# Tuning a minibinder for a radical SAM protein

The starting design is a 69-residue minibinder that has no clearly defined position on its target, a radical SAM protein from Paenibacillaceae. All structures and binding effects here are computed, and none has been checked by experiment.

Target sequence, possibly a single domain: MNRFRVHEVCTYSRVNGPGVRAVVWTQGCSIGCKGCFNPSTHSSEQEGIEYNPIELGRTLGKLHVDGITVSGGEPLDQAVHVYDLVRAFREVNPGTALLFTGYTIEAIKKSPEKRRTLLQFDAILAGPYIDAATEIWKGKRLVKVTDRIPESALLPERRVEVIGNEESVYMTGFPTKSVLGMVDQHR

Starting binder: MKVESLEELIEYLREEVEFLFEGRSLGGRRIVFYEKMDWEEIAAELREVLGDVEIIEASEEEIEERRRR

Here is the predicted structure of the unmutated complex.
């Protein structure tokens, strides 16, 4: 009976996985670790936007996208809804599914619901953002559920986007070490 | 989040780049300016500080379209 709570939906992103992605950032996170904190997706003061996950999945699946990326606060805190979302997407779109989660694979295995939902994805970036082990996915472990997303497609040719106008901006994406070096030079 | 100057904006974005690189942020948080700022000045400074990034001017309507439907 829990409603699917979403922080934000993006219908076109080149910086949240391989190719062009539809992105769903879920609302809420029970993990609470400092390294995985994004205040706007974790806040108990914001309930997010309610969606029917099946209707949302079908709507996003009709877009000209190469796949769906699910992230947010913590998607597996809403595992059953994420299952419905991704299954509905895949019914109408041949693209791939990518999951970002703060749970470790070990923790996911202990929960039948989380494990079942994990199996809807082609690849999982799992674990807390405590210490970076790779250039792109900083501390997360890549788990391939299928072979549909090659590891090379997850390497950083991706860039950071800044979108805005005279009133506001926002930034998203996956910076490279080159971008990080530029930021440090202008401290 | 709300900023009063280009300097504050740049400082925030420096931190955001680090968080994105470390996987501690997923991005997408809007930074709103207390007063309107010159977009060309913003874009020029962002190119200087961030280097190889894409900077896209978009109306409020276009931003809403990109972020949610």
């Amino acid at each position: 009976m829990n409603r699917f709570r979403v922080h934000e939906v993006c219908t076109y992103s080149r910086v949240n996985g391989p190719g062009v992605r539809a992105v769903v950032w879920t609302q809420g996170c029970s993990i609470g670790c400092k390294g995985c904190f994004n205040p706007s997706t974790h806040s108990s003061e914001q309930e997010g936007i309610e969606y029917n996950p099946i209707e949302l999945g079908r709507t996003l699946g009709k877009l000209h996208v190469d796949g769906i990326t699910v992230s947010g606060g913590e998607p597996l805190d809403q595992a059953v809804h994420v299952y419905d979302l991704v299954r509905a997407f895949r019914e109408v779109n041949p693209g791939t599914a990518l999951l970002f989660t703060g749970y470790t694979i070990e923790a996911i295995k202990k929960s039948p619901e989380k494990r079942r939902t994990l199996l809807q994805f082609d690849a999982i970036l799992a674990g807390p953002y405590i210490d970076a082990a790779t250039e792109i996915w900083k501390g997360k472990r890549l788990v391939k559920v299928t072979d549909r997303i090659p590891e090379s497609a997850l390497l950083p040719e991706r860039r950071v986007e800044v979108i805005g106008n005279e009133e506001s901006v926002y930034m998203t994406g996956f910076p490279t070490k080159s971008v990080l070096g530029m930021v440090d030079q202008h401290r | 989040m709300k900023v009063e100057s280009l300097e504050e904006l740049i400082e925030y974005l420096r931190e955001e780049v680090e968080f994105l690189f470390e996987g501690r942020s997923l991005g997408g948080r809007r930074i709103v300016f207390y007063e309107k700022m010159d977009w060309e000045e913003i874009a020029a400074e962002l190119r200087e500080v961030l280097g190889d990034v894409e900077i896209i001017e978009a109306s409020e309507e276009e931003i809403e379209e990109r972020r949610r439907r």

Edits always refer to the binder. Each round starts from the working design, the best one so far.

## Round 1

Would M37H and W39F make the binder better? Probably not; it looks worse. Position 37 lies in a loop and position 39 in helix 2. Neither version docks reliably, so contacts cannot explain the decline. The starting design stays.

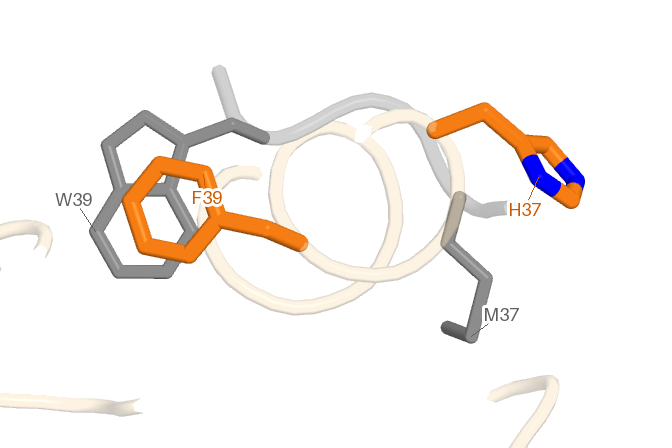
W39F and M37H, with the old binder overlaid on the new pose, old side chains gray and new ones orange; target residues, blue in other close-ups, are too distant to appear. Only one of the repeated predictions is pictured each time, with dashes for its possible hydrogen bonds; the description keeps to bonds found in a majority of the models.

## Round 2

Will the target be bound less tightly after R14A, L26A and E48Y? No, about equally tightly, by prediction. Shortening side chains in helix 1 and a loop while adding an aromatic ring to helix 2 leaves the binder's placement uncertain. The edits are dropped.

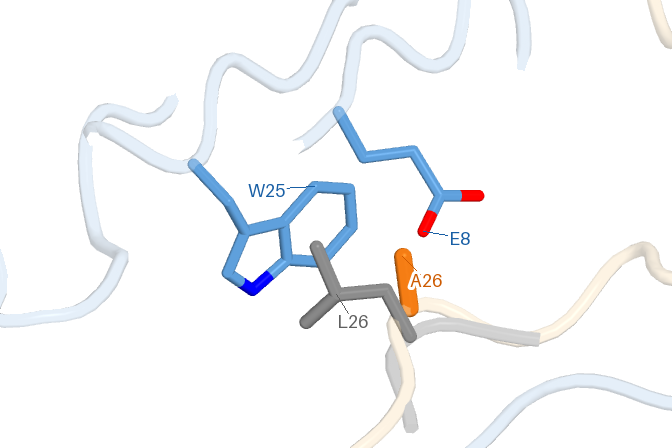
L26A beside target E8 and W25, with the old binder overlaid on the new pose.

## Round 3

What's the likely effect of G27P and R66Q? Likely a large gain in binding. The binder now settles into a defined position. Its loop residue P27 rests against target H7 and W25. In helix 3, Q66 lies against target C10, Y12, I163 and Y170, hydrogen-bonding through its backbone to T11 and through its side chain to the Y12 backbone.

Proline may stiffen the loop while offering a surface to aromatic rings, and glutamine may suit exposed backbone. Their contributions cannot be separated, and both enter the working design.

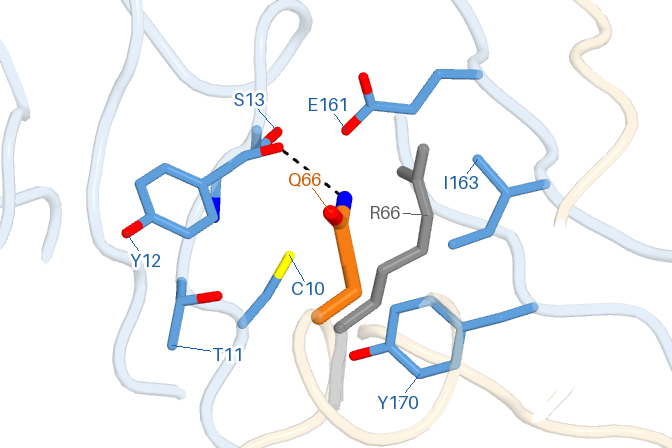
R66Q among target C10, T11, Y12, I163 and Y170.

## Round 4

What happens to binding if we go with A58L and Q66M? It is predicted to get much weaker. Loop residue L58 keeps alanine's backbone bonds to target G164 and N165 and adds contact with I163. Binder M66 still bonds to target T11 but loses C10 and the bond to Y12. Methionine's lack of an amide may matter, though the bulkier leucine could also be responsible. Neither is kept.

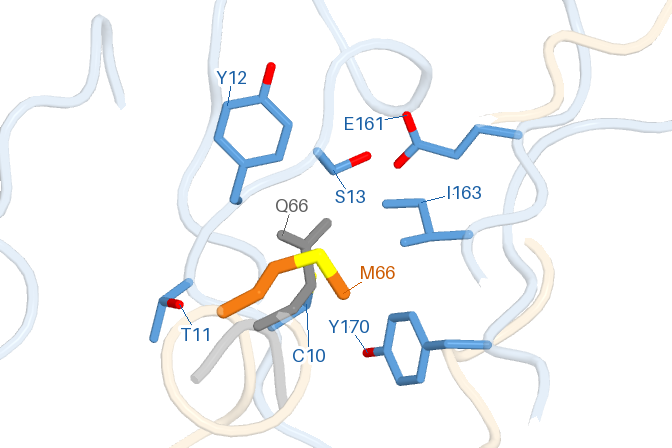
Q66M among target C10, T11, Y12, I163 and Y170.

## Round 5

Is P27I with V53F harmful or helpful? Very harmful, the prediction suggests. Isoleucine meets target H7 and W25 as proline does, but lacks the ring that restrains the backbone. At loop position 53, phenylalanine retains target V160 and trades E161 for V162, while neighboring binder residues D52 and E54 lose backbone bonds to V160. A looser loop or disturbed backbone pairing could explain the loss. Both edits are discarded.

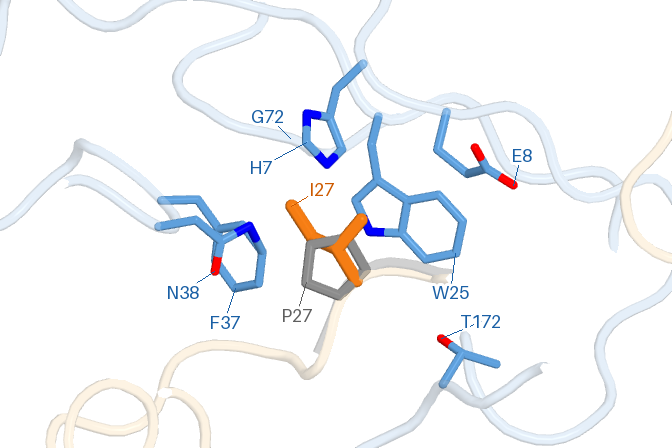
P27I with nearby target residues, including H7 and W25.

## Round 6

If we introduce F33L and E65H, should we expect the binder to improve? No, expect a steep decline. In strand 2, L33 keeps the backbone bond to target E167 but no longer reaches V169, as the larger phenylalanine does. In helix 3, H65 loses glutamate's backbone bond to target T11. Either loss may count, and new contacts from helix 1 apparently fail to compensate. The working design is unchanged.

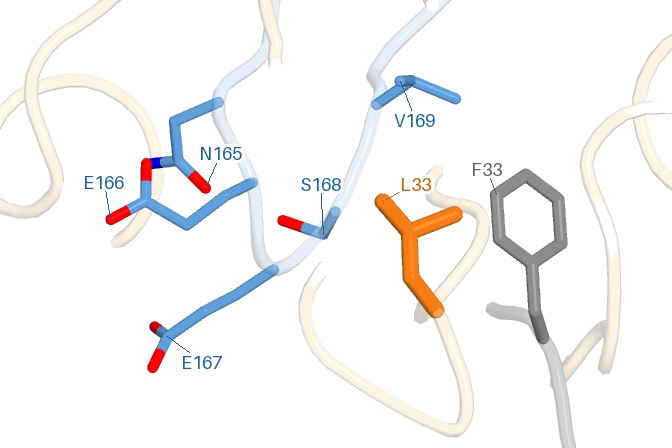
F33L beside target E166, E167, S168 and V169.

## Round 7

Would G28N and W39S make the binder better? Probably not; it looks far worse. Beforehand, loop residue G28 only grazes the target, and W39 leans on target G164 and N165. Afterward, the binder cannot be placed reliably. The loop may need glycine's backbone freedom, but the simultaneous loss of tryptophan leaves the cause open. Neither edit survives.

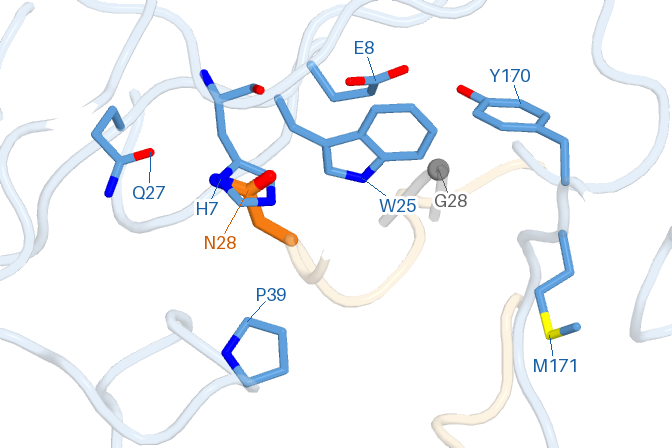
G28N near target E8, W25, Y170 and M171, with the variant overlaid on the earlier pose.

## Round 8

Will the target be bound less tightly after E15R, F21A and R68F? No, more tightly, according to the prediction. Near the binder's end, R68 touches target V9, T11 and T59; F68 keeps these and adds Y51, L56 and L60. This largely hydrophobic patch plausibly prefers a ring to a charge.

Position 15 in helix 1 makes no lasting contact either way, while loop position 21 shifts from target K177 to Y129. Binder Q66 loses its bond to target Y12, so that bond seems dispensable here. All three edits carry forward, with the credit unresolved.

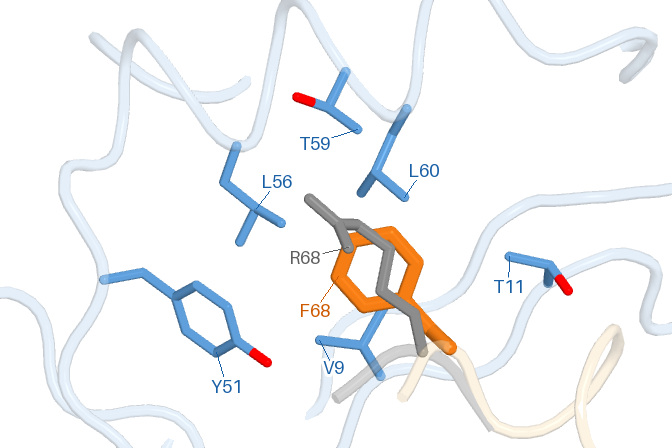
R68F among target V9, T11, Y51, L56, T59 and L60.

## Round 9

What's the likely effect of R29D and W39A? Likely a severe loss in binding. In the working design, R29 of strand 2 pairs its backbone with target M171, and W39 covers target G164 and N165. The variant has no dependable pose. Aspartate is a poor strand former and may upset the pairing, though alanine also removes a broad contact surface. Both are set aside.

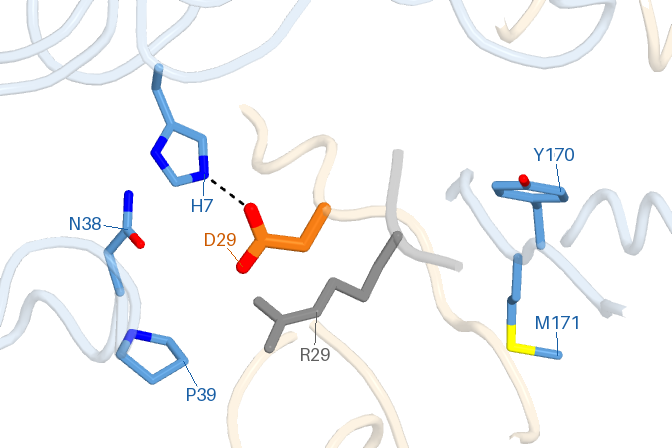
R29D near target H7, Y170 and M171.

## Round 10

What happens to binding if we go with S25Q and E54I? Nothing really; it is predicted to stay roughly unchanged. Loop residue S25 hydrogen-bonds to target W25 and touches F174, and the longer glutamine adds bonds to target N16, N38 and S71. Loop position 54 keeps its backbone bonds to target V160 and V162 while exchanging target R158 for R14 and E161. The added hydrogen bonds may only repay the cost of shedding water. Neither edit is adopted.

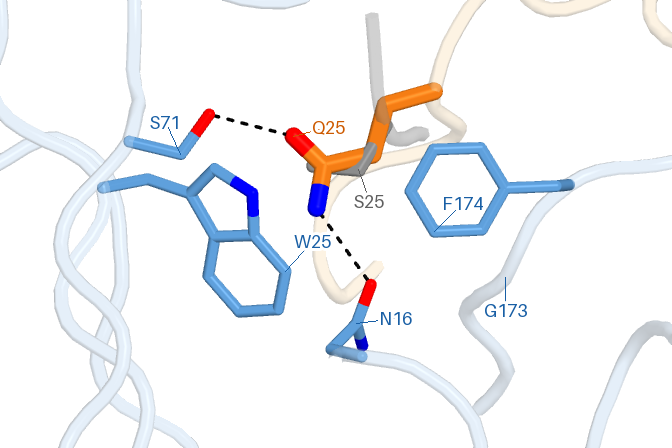
S25Q among target N16, W25, S71, G173 and F174.

## Round 11

Is E16H with W39F harmful or helpful? Harmful, going by the prediction. In helix 1, E16 hydrogen-bonds to target N38, whereas histidine finds no stable partner. Binder F39 touches target G164 and N165 just as tryptophan does. The lost bond is a possible cause, but the smaller ring cannot be cleared. The working design stands.

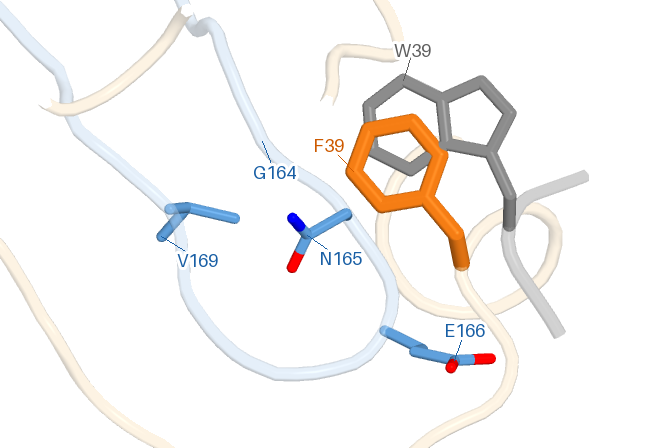
W39F beside target G164, N165, E166 and V169.

## Round 12

If we introduce L20A, W39F and F68R, should we expect the binder to improve? No, expect a decline. Loop position 20 still meets target P175, and position 39 keeps its partners. Binder R68, however, only brushes target V9 and T11, giving up Y51, L56, T59 and L60. Together with round 8, this suggests that the patch favors phenylalanine, although neither round isolates it. None of these edits is kept.

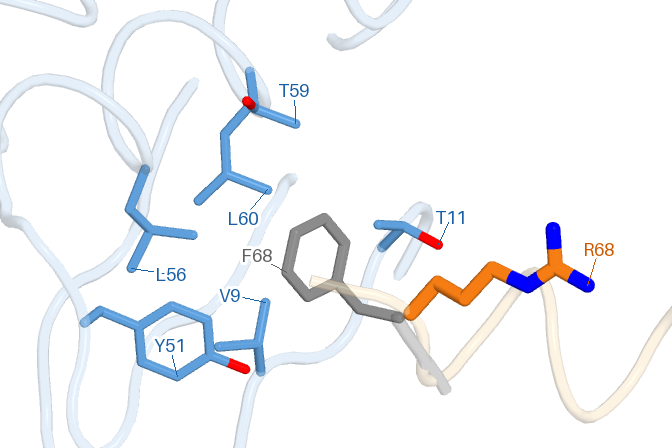
F68R among target V9, T11, Y51, L56, T59 and L60.

## Round 13

Would P27G and Q66F make the binder better? Probably not; it looks worse. Glycine only skims target H7 and W25, where proline sits snugly. Binder F66 spreads onto more of the target, including S13 and E161, but its backbone loses the bond to the T11 side chain. The wider contact may not make up for that loss or for a floppier loop. P27 and Q66 remain.

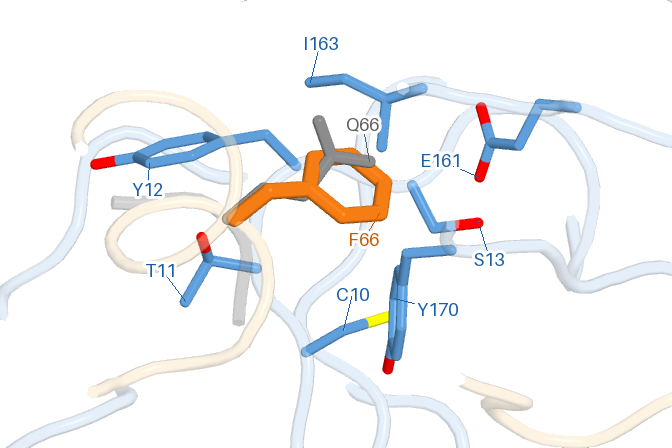
Q66F among target T11, Y12, S13, E161, I163 and Y170.

## Round 14

Will the target be bound less tightly after I31V and W39T? No, tighter binding is predicted. In strand 2, V31 keeps the backbone bond to target V169 but gives up isoleucine's packing against V169 and M171. Position 39 moves from target G164 and N165 to N165 and E166, a polar pair that may suit threonine.

Elsewhere, binder L50 gains target V160 and P175, and binder S25 gains target G173. Smaller side chains perhaps let the binder settle differently. Both edits join the working design.

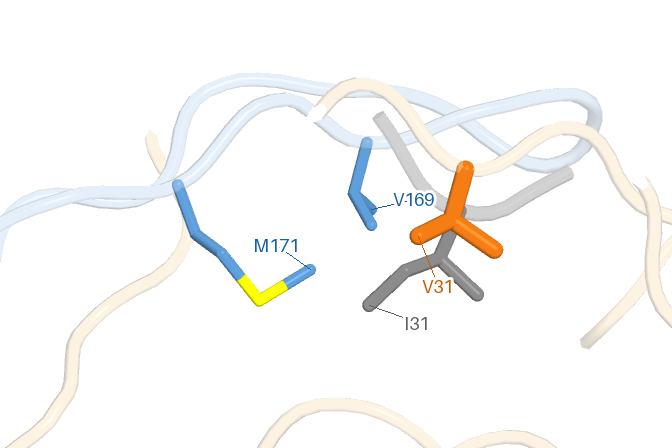
I31V beside target V169 and M171.

## Round 15

What's the likely effect of I42S and E57I? Likely a large loss in binding. In helix 2, I42 has only faint contact with target N165 and V169, and serine has nothing steady. Loop position 57 goes from grazing target G164 and N165 to grazing G164 alone. These small changes explain little, although binder L46 and L50 also lose target contacts, hinting that helix 2 shifts. The edits are rejected.

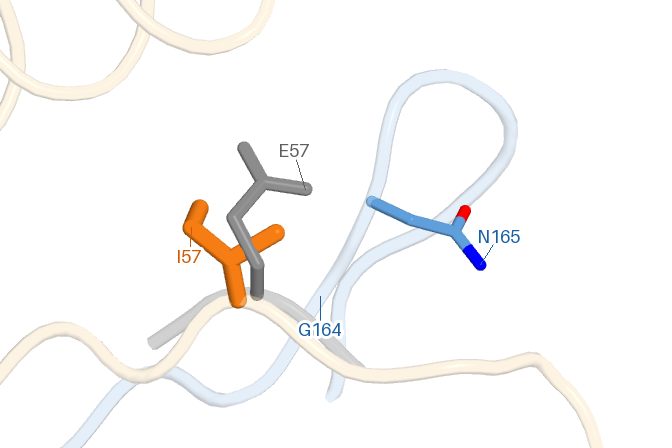
E57I beside target G164 and N165.

## Round 16

What happens to binding if we go with R29W and E35N? It is expected to weaken sharply. Binder R29 hydrogen-bonds to target H7 and pairs with the M171 backbone, while loop residue E35 hardly reaches target E166. The edited binder has no trustworthy placement. As in round 9, replacing arginine may unsettle strand 2, but again another edit accompanies it. Both are dropped.

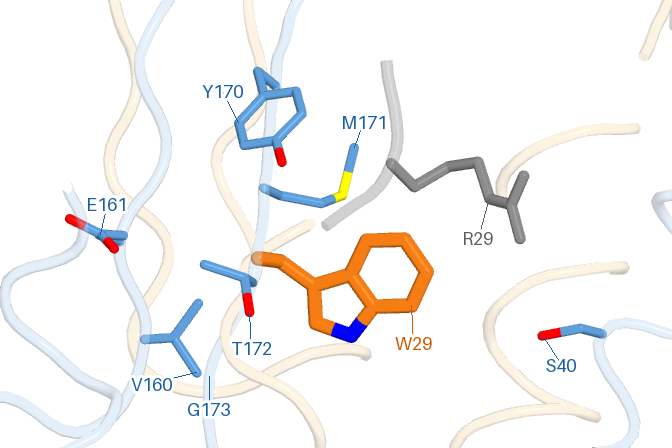
R29W near target Y170, M171 and T172, with the variant overlaid on the earlier pose.

## Round 17

Is the combination of L9I, A21I and A58F harmful or helpful? Very harmful, as modeled. Binder L9, in helix 1, and A21 make only marginal contact. A58 nestles against target I163, with backbone bonds to G164 and N165. After the edits, no clear docking position remains. Crowding at position 58 would also fit round 4, but is unproven. The working design stays.

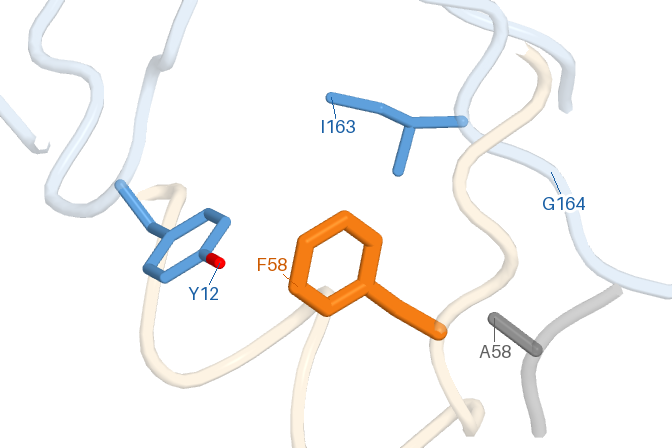
A58F near target Y12, I163 and G164.

## Round 18

If we introduce E16D and L26I, should we expect the binder to improve? No, expect a large decline. Binder E16 now lightly touches target N38, S40 and T41, and the shorter aspartate holds no contact. Binder I26 keeps leucine's backbone bonds to target T172 and G173 and adds packing with T172 and P175. Contacts elsewhere are both gained and lost, leaving the size of the drop unexplained. Neither edit is kept.

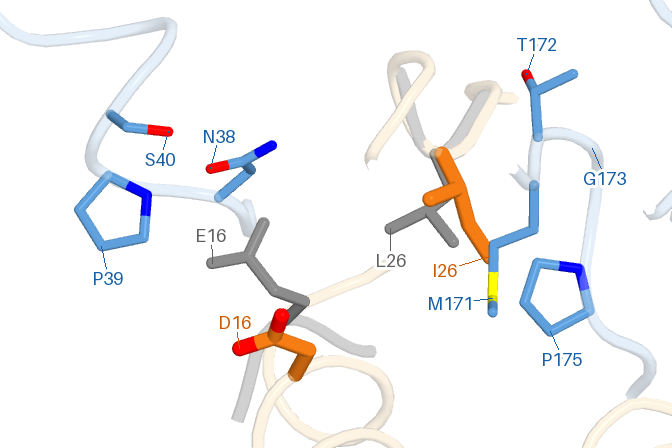
L26I and E16D near target N38, S40, T172, G173 and P175.

## The best design

The design from round 14 is best overall, with a confidently modeled interface and far better predicted binding than the start. It carries E15R, F21A, G27P, I31V, W39T, R66Q and R68F.

Final sequence: MKVESLEELIEYLRREVEFLAEGRSLPGRRVVFYEKMDTEEIAAELREVLGDVEIIEASEEEIEEQRFR

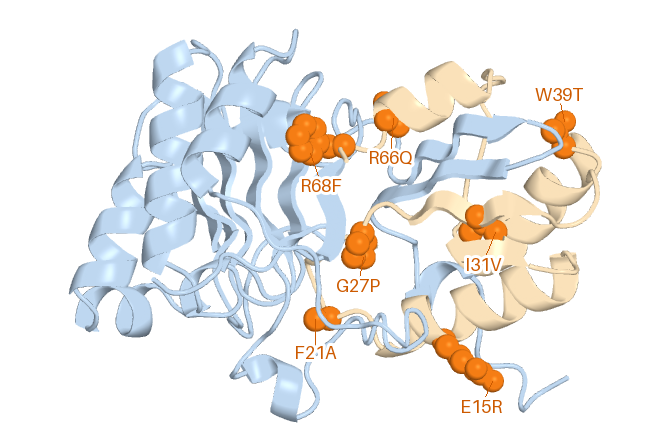
The final complex, with the target pale blue, the binder pale orange and side chains that differ from the start as orange spheres.

## What this target wants

The predictions favor backbone pairing along the target's stretch from V162 to G173, supplied by binder positions 26, 29, 31, 33, 37, 56 and 58. Hydrophobic binder residues, including F33, L46, L50 and V53, pack alongside.

Because edits always come in groups, individual preferences are inferences. The favored binder has proline at 27 against target H7 and W25, glutamine at 66 beside target T11 and Y12, and phenylalanine at 68 in the target's V9, Y51, L56 and L60 patch. It keeps glycine at 28, arginine at 29 and a small residue at 58. Threonine at 39 does well with valine at 31, but smallness alone is no guide, since variants carrying serine or alanine at 39 fare badly.

The predictions argue against bulk at 53 or 58, a smaller side chain at 33 and arginine at 68. Extra contacts alone do not ensure better predicted binding.